Researcher: The target is an AraC family transcriptional regulator from Pseudomonas.

Target sequence: MSQDYYFLLMPGFSIMGFVSAVEPLRVANRFGGELYRWHVLSMDGGAVIASNGMSVNADAALESLKKGTTLWVVAGFEPLQFCTPALEHWLRRLDHEGVILGGIDTGSFVLAQAGLL

Starting minibinder: GYILFVMKQKDPDAPPIGVQPEEGVTYKDVLADANYYIEKYKNRPGLSRFLKKLKRWLLRMIAEE

Predicted starting complex, target first:
Amino acid sequence: MSQDYYFLLMPGFSIMGFVSAVEPLRVANRFGGELYRWHVLSMDGGAVIASNGMSVNADAALESLKKGTTLWVVAGFEPLQFCTPALEHWLRRLDHEGVILGGIDTGSFVLAQAGLL
Amino acid sequence: GYILFVMKQKDPDAPPIGVQPEEGVTYKDVLADANYYIEKYKNRPGLSRFLKKLKRWLLRMIAEE
């Protein structure tokens, strides 16, 4: 069975941070079959503008995730600018339900603000 | 530059997971950023606590170099 990874892209996220995490998964799939699947989330489910001006489409907004999946929060400049109580509550719920949480670049600051690091 | 990767650990005293530096970037360069962010976010208790833990980890890594 393939393993699912989720990436929450915050407005202003580091594109290099995102691709540094997802490209190894794509490469691994070329050699090992469909080992990994990844999904992109955004605050509203719409496209997200990276710090360099590039736009990346999301697959969904904030949704429930299965126990044991991994969520990476990806951020960049001013990581707390879009950090809302609703986002913090969602992250805490995911942690309580057994989702594995990590931060990329300043995404760790978002997790820390929510009290999770 | 570098890219910071941090996973939530069950042990709250566990070190951060890792830093992915470019060639020529050292833990001392990351430490300088940590000191900057500690001052910038000193009035945010959860974030400040995390940044101080990150700083402790960086100092241990530097001592092992």

Modeller: All structures and outcomes here are computed predictions rather than experimental measurements.

Researcher: What happens with K8→N, in the loop after the binder's first strand, and L51→I, in its second helix?

Modeller: The modelled interface deteriorates. K8 forms a salt bridge with target D95 and lies against L101, L116 and L117. The shorter, neutral asparagine keeps the backbone bond to L101 and hydrogen-bonds to D95 and L116, but gives up the salt bridge and the L117 contact. Either residue at 51 meets target F109. Position 8 is the likelier cause, though neither replacement is isolated.

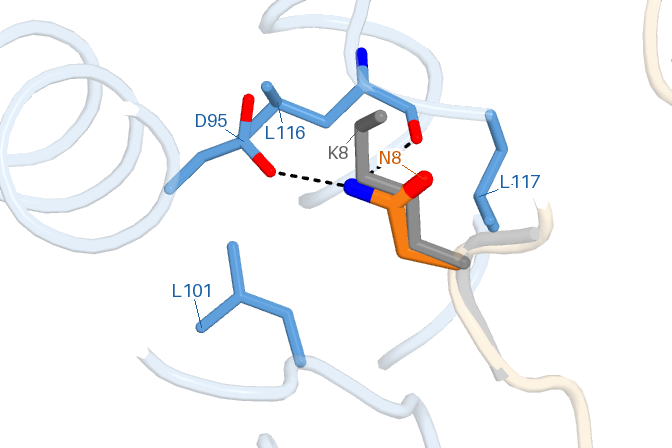
K8→N beside target D95, L101, L116 and L117, with the old side chain gray, the new one orange and target residues blue. Each close-up shows one of several predicted models, with close polar atoms joined by dashes; some don't hold up in repeat predictions, and the text doesn't count them.

Researcher: And Y37→W in the first helix with F50→L in the second?

Modeller: This pair makes the modelled interface deteriorate. W37 still meets target F109, and L50 retains phenylalanine's neighbours, target S108, F109, A112 and L117. Binder L4 even gains contact with target D105. Leucine may fill the hydrophobic patch less fully, but the contacts alone don't explain the result.

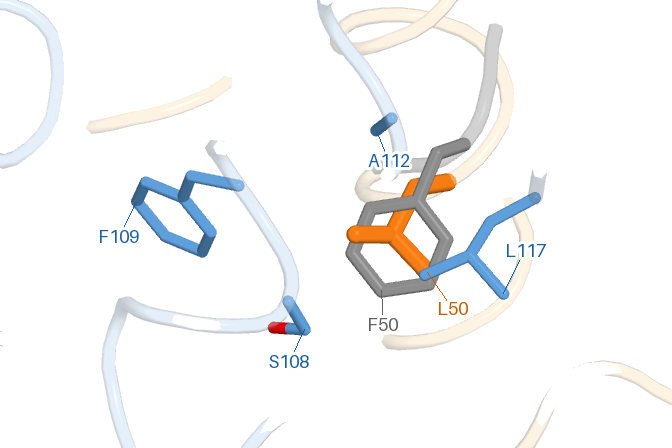
F50→L with target S108, F109, A112 and L117.

Researcher: What about F5→L, in the first strand, with K8→I?

Modeller: The modelled interface deteriorates sharply, and the pose shifts. F5 originally rests on target W72 and I104, whereas L5 only grazes D105. The strand slips by two residues: V6 bonds to target D105 instead of G103, I8 takes over G103, S108 and L117, and K10 inherits the D95 salt bridge. Binder I3 leaves target M16 and G17. An aromatic ring at 5 and a positive charge at 8 may together hold the strand in register.

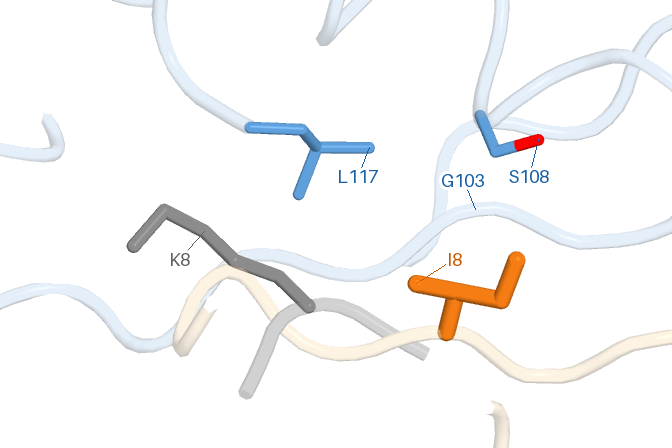
K8→I with target G103, S108 and L117, the old binder laid onto the new pose.

Researcher: How does L4→N, in the same strand, fare with K40→L in the first helix?

Modeller: There is a large deterioration in the modelled interface. N4 keeps the backbone bond to target D105 and adds contact with it, but uncharged L40 cannot replace lysine's salt bridge to target E78. Binder I3 also loses target M16. Either replacement could be responsible.

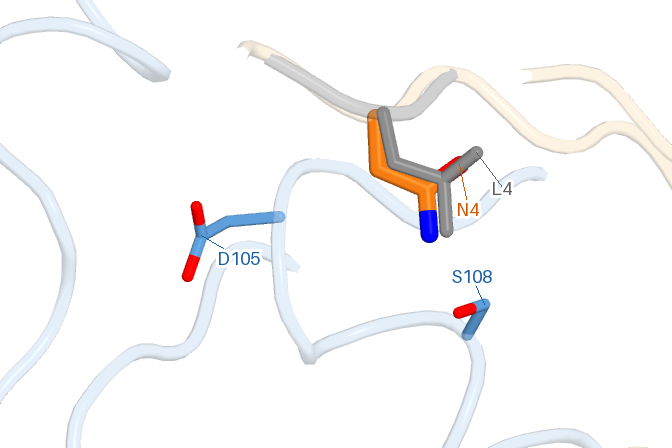
L4→N near target D105 and S108.

Researcher: Suppose we take L4→F with L47→F, in the second helix.

Modeller: The modelled interface deteriorates. F4 preserves the bond to target D105, while F47 adds Q113 to leucine's target partners, L80, F109 and A112. Binder Y36 newly reaches target F77, and Y37 reaches P79 and T106. The extra rings may disturb the fit, but the wider contact gives no clear reason for the decline.

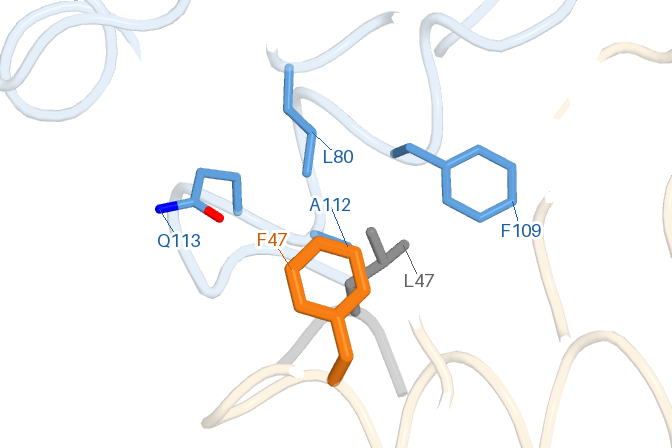
L47→F among target L80, F109, A112 and Q113.

Researcher: What do F50→I and K53→R, both in the second helix, do?

Modeller: The modelled interface deteriorates severely, and the binder can no longer be placed reliably, so the new contacts are unknown. Beforehand, F50 sits among target S108, F109, A112 and L117, while K53 merely brushes L117. That makes swapping the flat ring for a branched isoleucine the more plausible cause.

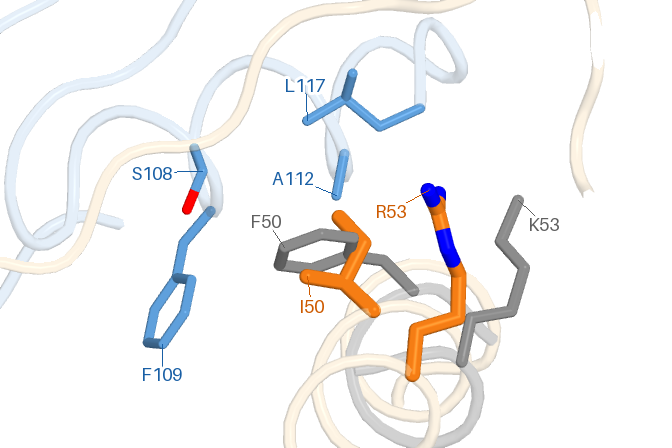
F50→I and K53→R with target S108, F109, A112 and L117.

Researcher: What of R44→Y, in the loop between the helices, with G46→K in the second helix?

Modeller: The modelled interface improves, and this variant becomes the incumbent. Y44 keeps arginine's contact with target L80 but drops its hydrogen bond to Q113. G46 hardly reaches target A112, whereas K46 lies against Q113, albeit near the like charge of target R92. Lysine generally favors a helix more than glycine does, which may help, but the credit belongs to the pair.

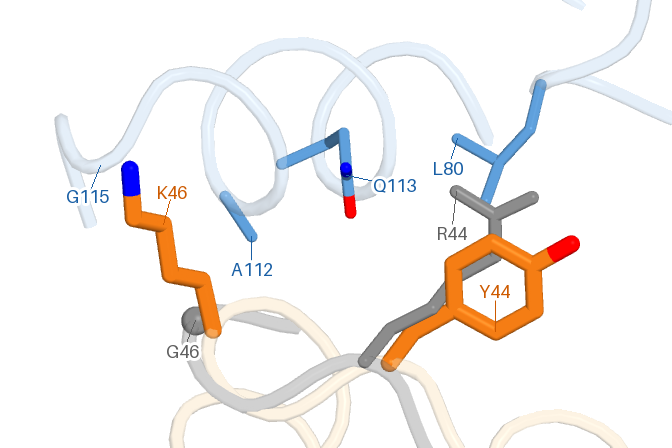
R44→Y and G46→K with target L80, A112, Q113 and G115.

Researcher: And Q20→I, in the binder's second strand?

Modeller: The modelled interface is essentially unchanged, so the incumbent stays. Glutamine only skims target S20, and isoleucine finds no lasting partner. There seems to be little here for a hydrophobic side chain to cover.

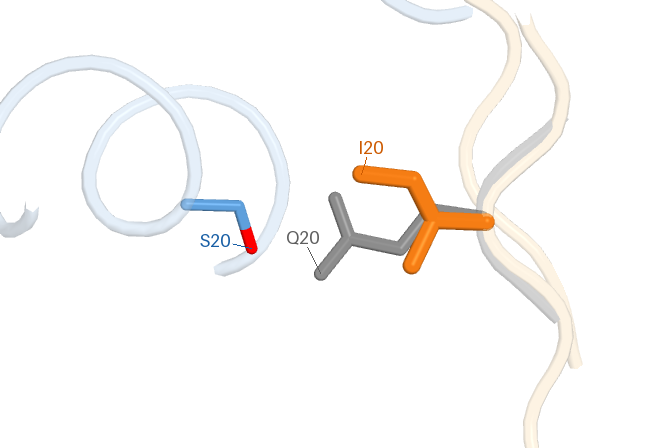
Q20→I near target S20.

Researcher: What does Y37→D do in the first helix?

Modeller: It leaves the modelled interface about level and is not kept. Aspartate still touches target F109, as tyrosine does. Since a small, charged residue serves about as well, the ring at 37 appears dispensable.

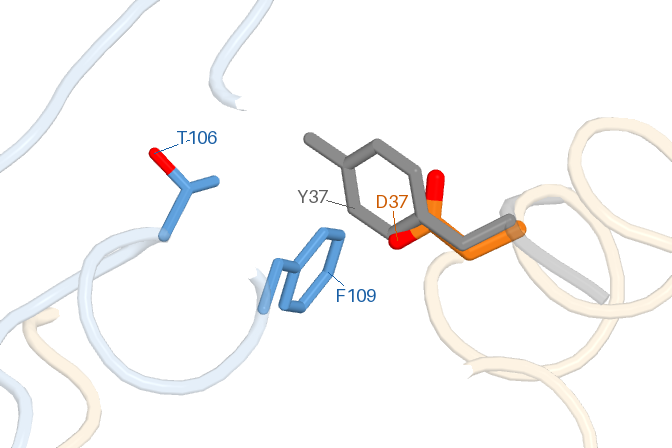
Y37→D beside target T106 and F109.

Researcher: How about A14→D, in the loop before the second strand?

Modeller: With this replacement the modelled interface improves, giving a new incumbent. Neither alanine nor aspartate makes steady contact with the target, so contacts offer no explanation. Aspartate might influence the loop's shape or the binder's overall charge.

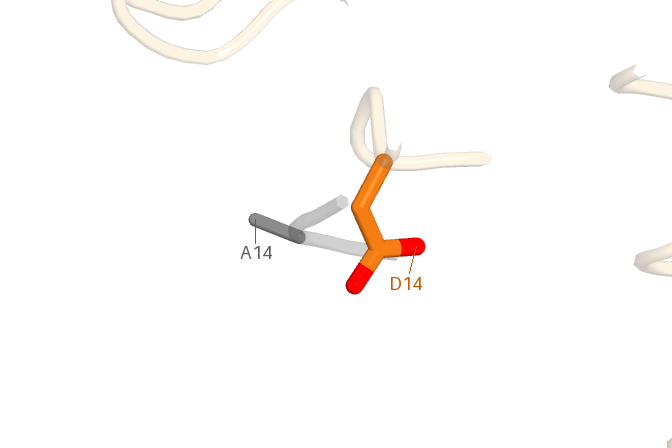
A14→D, with the old binder laid onto the new pose and no target residue close enough to draw.

Researcher: What if Y44→L is made in the loop between the helices?

Modeller: The modelled interface holds steady, and the incumbent keeps Y44. Tyrosine rests against target L80, while leucine makes only glancing contact with L80 and Q113. Close packing at this position appears to matter little.

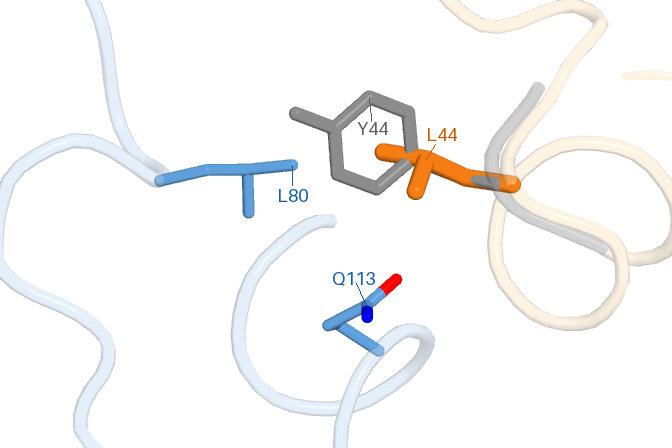
Y44→L with target L80 and Q113.

Researcher: And Y41→K, in the first helix?

Modeller: That replacement alone makes the modelled interface deteriorate markedly. Y41 spans target L80 and F109, but lysine retains only L80, and neighbouring binder K40 loses its salt bridge to target E78. The broad ring probably covers these hydrophobic residues, and steadies the helix, in a way that a flexible, charged chain cannot.

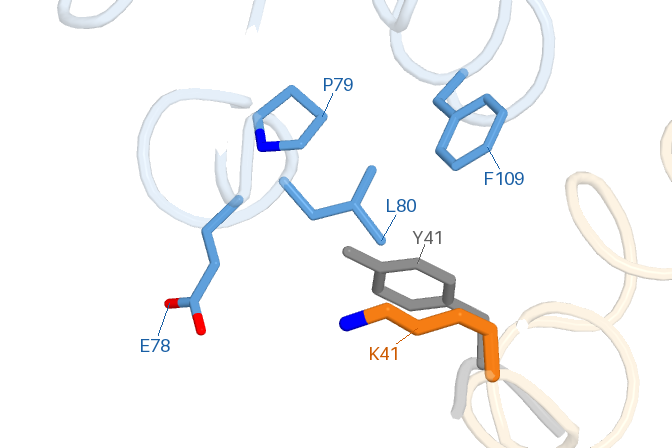
Y41→K among target E78, P79, L80 and F109.

Researcher: What comes of P16→A, in the second strand, together with Y37→D?

Modeller: The modelled interface improves, and both replacements enter the incumbent. Position 16 has no stable target contact before or after, and D37 still meets target F109. Binder M7 regains a contact with target I100 seen in the starting design, while K8 loses its packing against L101 but keeps the backbone bond. Y37→D was neutral on an earlier incumbent, which points toward P16→A or the combination. Removing proline may relax the strand, though the contacts don't establish that.

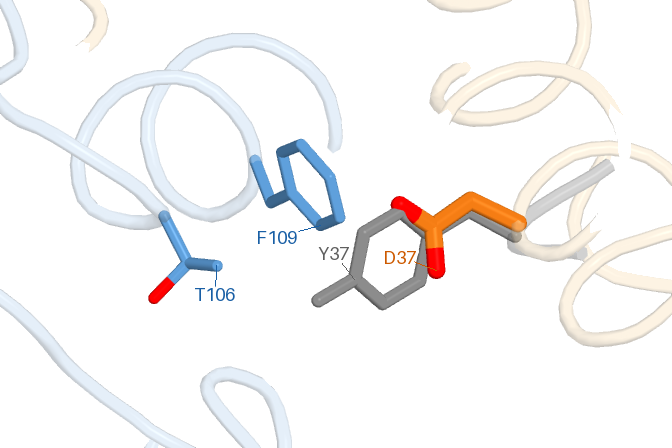
Y37→D with target T106 and F109.

Researcher: What about the adjacent loop proline, with P15→N?

Modeller: No real change shows in the modelled interface, and P15 stays. Both side chains sit at the fringe of target L117. Binder K8 recovers its packing against target L101 with no evident benefit.

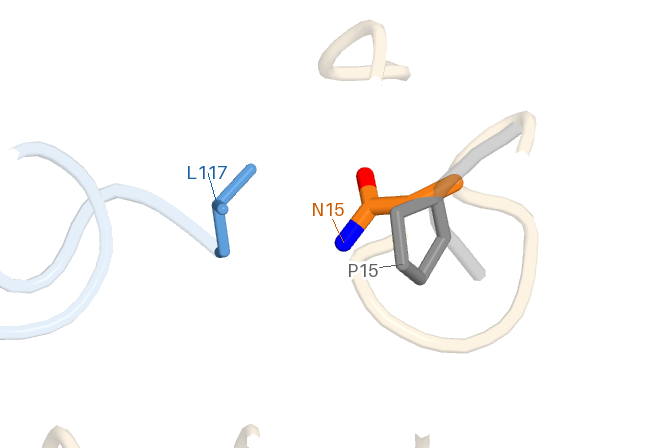
P15→N near target L117.

Researcher: How do L4→M and F50→S fare together?

Modeller: The modelled interface deteriorates. M4 keeps the backbone pairing with target D105, although a further hydrogen bond to that residue disappears. S50 bonds to the backbone of target L117 but abandons phenylalanine's packing against S108, F109, A112 and L117. A small polar group probably leaves this patch poorly covered, though M4 may contribute too.

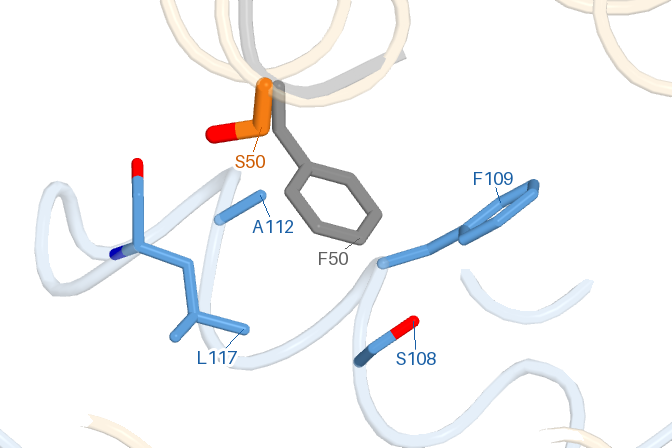
F50→S with target S108, F109, A112 and L117.

Researcher: And K8→R with Y44→F, both in binder loops?

Modeller: The modelled interface stays much the same, so neither is adopted. Arginine preserves the salt bridge to target D95 and the backbone bond to L101, losing contact with L117 while adding a hydrogen bond to the L116 backbone. F44 meets target L80 as tyrosine does. This suggests that either long, positive side chain suits position 8, and that the hydroxyl at 44 is unnecessary.

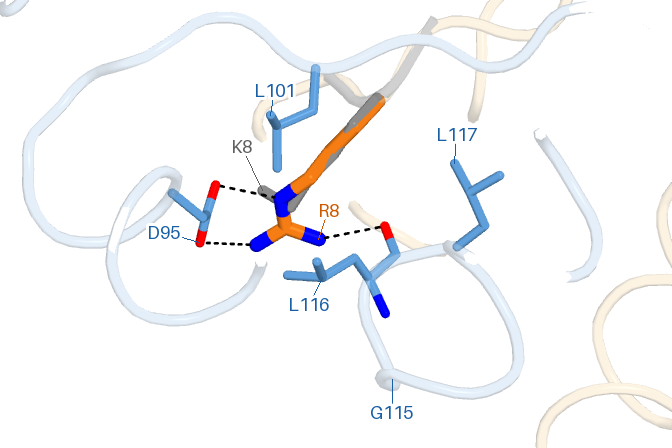
K8→R with target D95, L101, G115, L116 and L117.

Researcher: What happens when K8→R is paired with L4→H?

Modeller: Here the modelled interface deteriorates steeply. R8 makes the same contacts as in the previous variant. H4 keeps the backbone pairing with target D105, presses against that residue and adds hydrogen bonds to its backbone and to S108. Because R8 is tolerated alongside F44, suspicion falls on histidine. Its new bonds may not repay the cost of partly burying a polar ring.

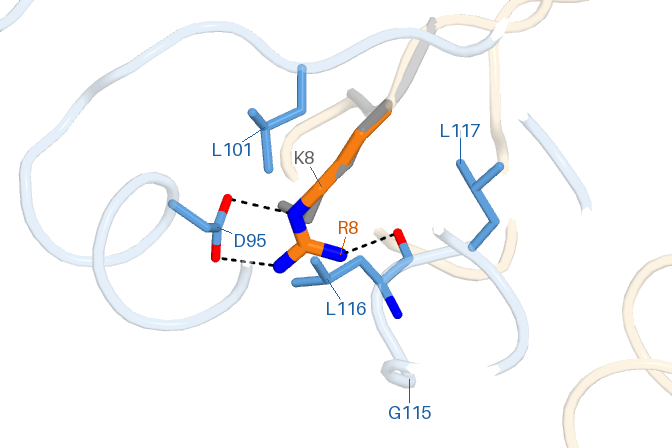
K8→R, in the variant carrying L4→H, with target D95, L101, G115, L116 and L117.

Researcher: Which design is best overall?

Modeller: The incumbent carrying A14→D, P16→A, Y37→D, R44→Y and G46→K. Its modelled interface is greatly improved over the start and is predicted with confidence.

Its sequence is: GYILFVMKQKDPDDPAIGVQPEEGVTYKDVLADANYDIEKYKNYPKLSRFLKKLKRWLLRMIAEE

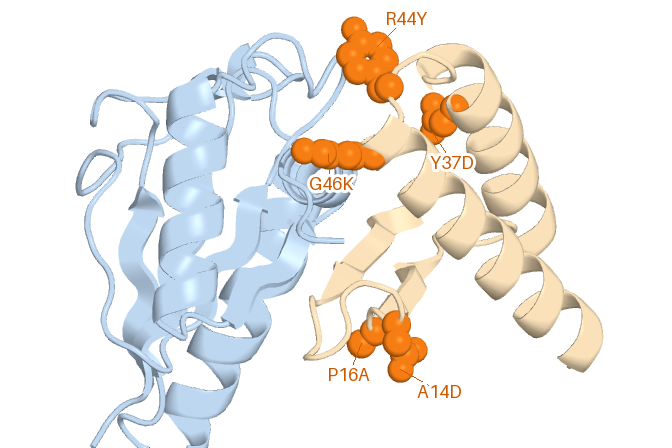
The whole final complex, with the target pale blue, the binder pale orange and side chains that differ from the start as orange spheres.

Researcher: What does this target want from a binder?

Modeller: The predictions favor a strand held in register by backbone bonds from binder L4, V6 and K8 to target D105, G103 and L101. Its side chains are largely hydrophobic: I3 against target M16 and G17, F5 against W72 and I104, V6 against S108 and L117, and M7 against W72 and I100. Position 8 suits a long, positive residue facing target D95. Leucine is the safest choice at 4, since every variant replacing it deteriorates, though always alongside another replacement.

On the helices, the predictions favor hydrophobic cover for target F109 and its surroundings, supplied by binder Y41, L47, F50 and L51, with K40 paired to target E78. The evidence is most direct for Y41, while variants with leucine, isoleucine or serine at 50 all do worse, each in a pair. Positions 15, 20, 37 and 44 tolerate change, and the gains arise at the rim or away from the target.

The predictions argue against removing the rings at 5, 41 and 50, neutralizing 8 or 40, or expecting extra bulk and hydrogen bonds to improve the fit by themselves.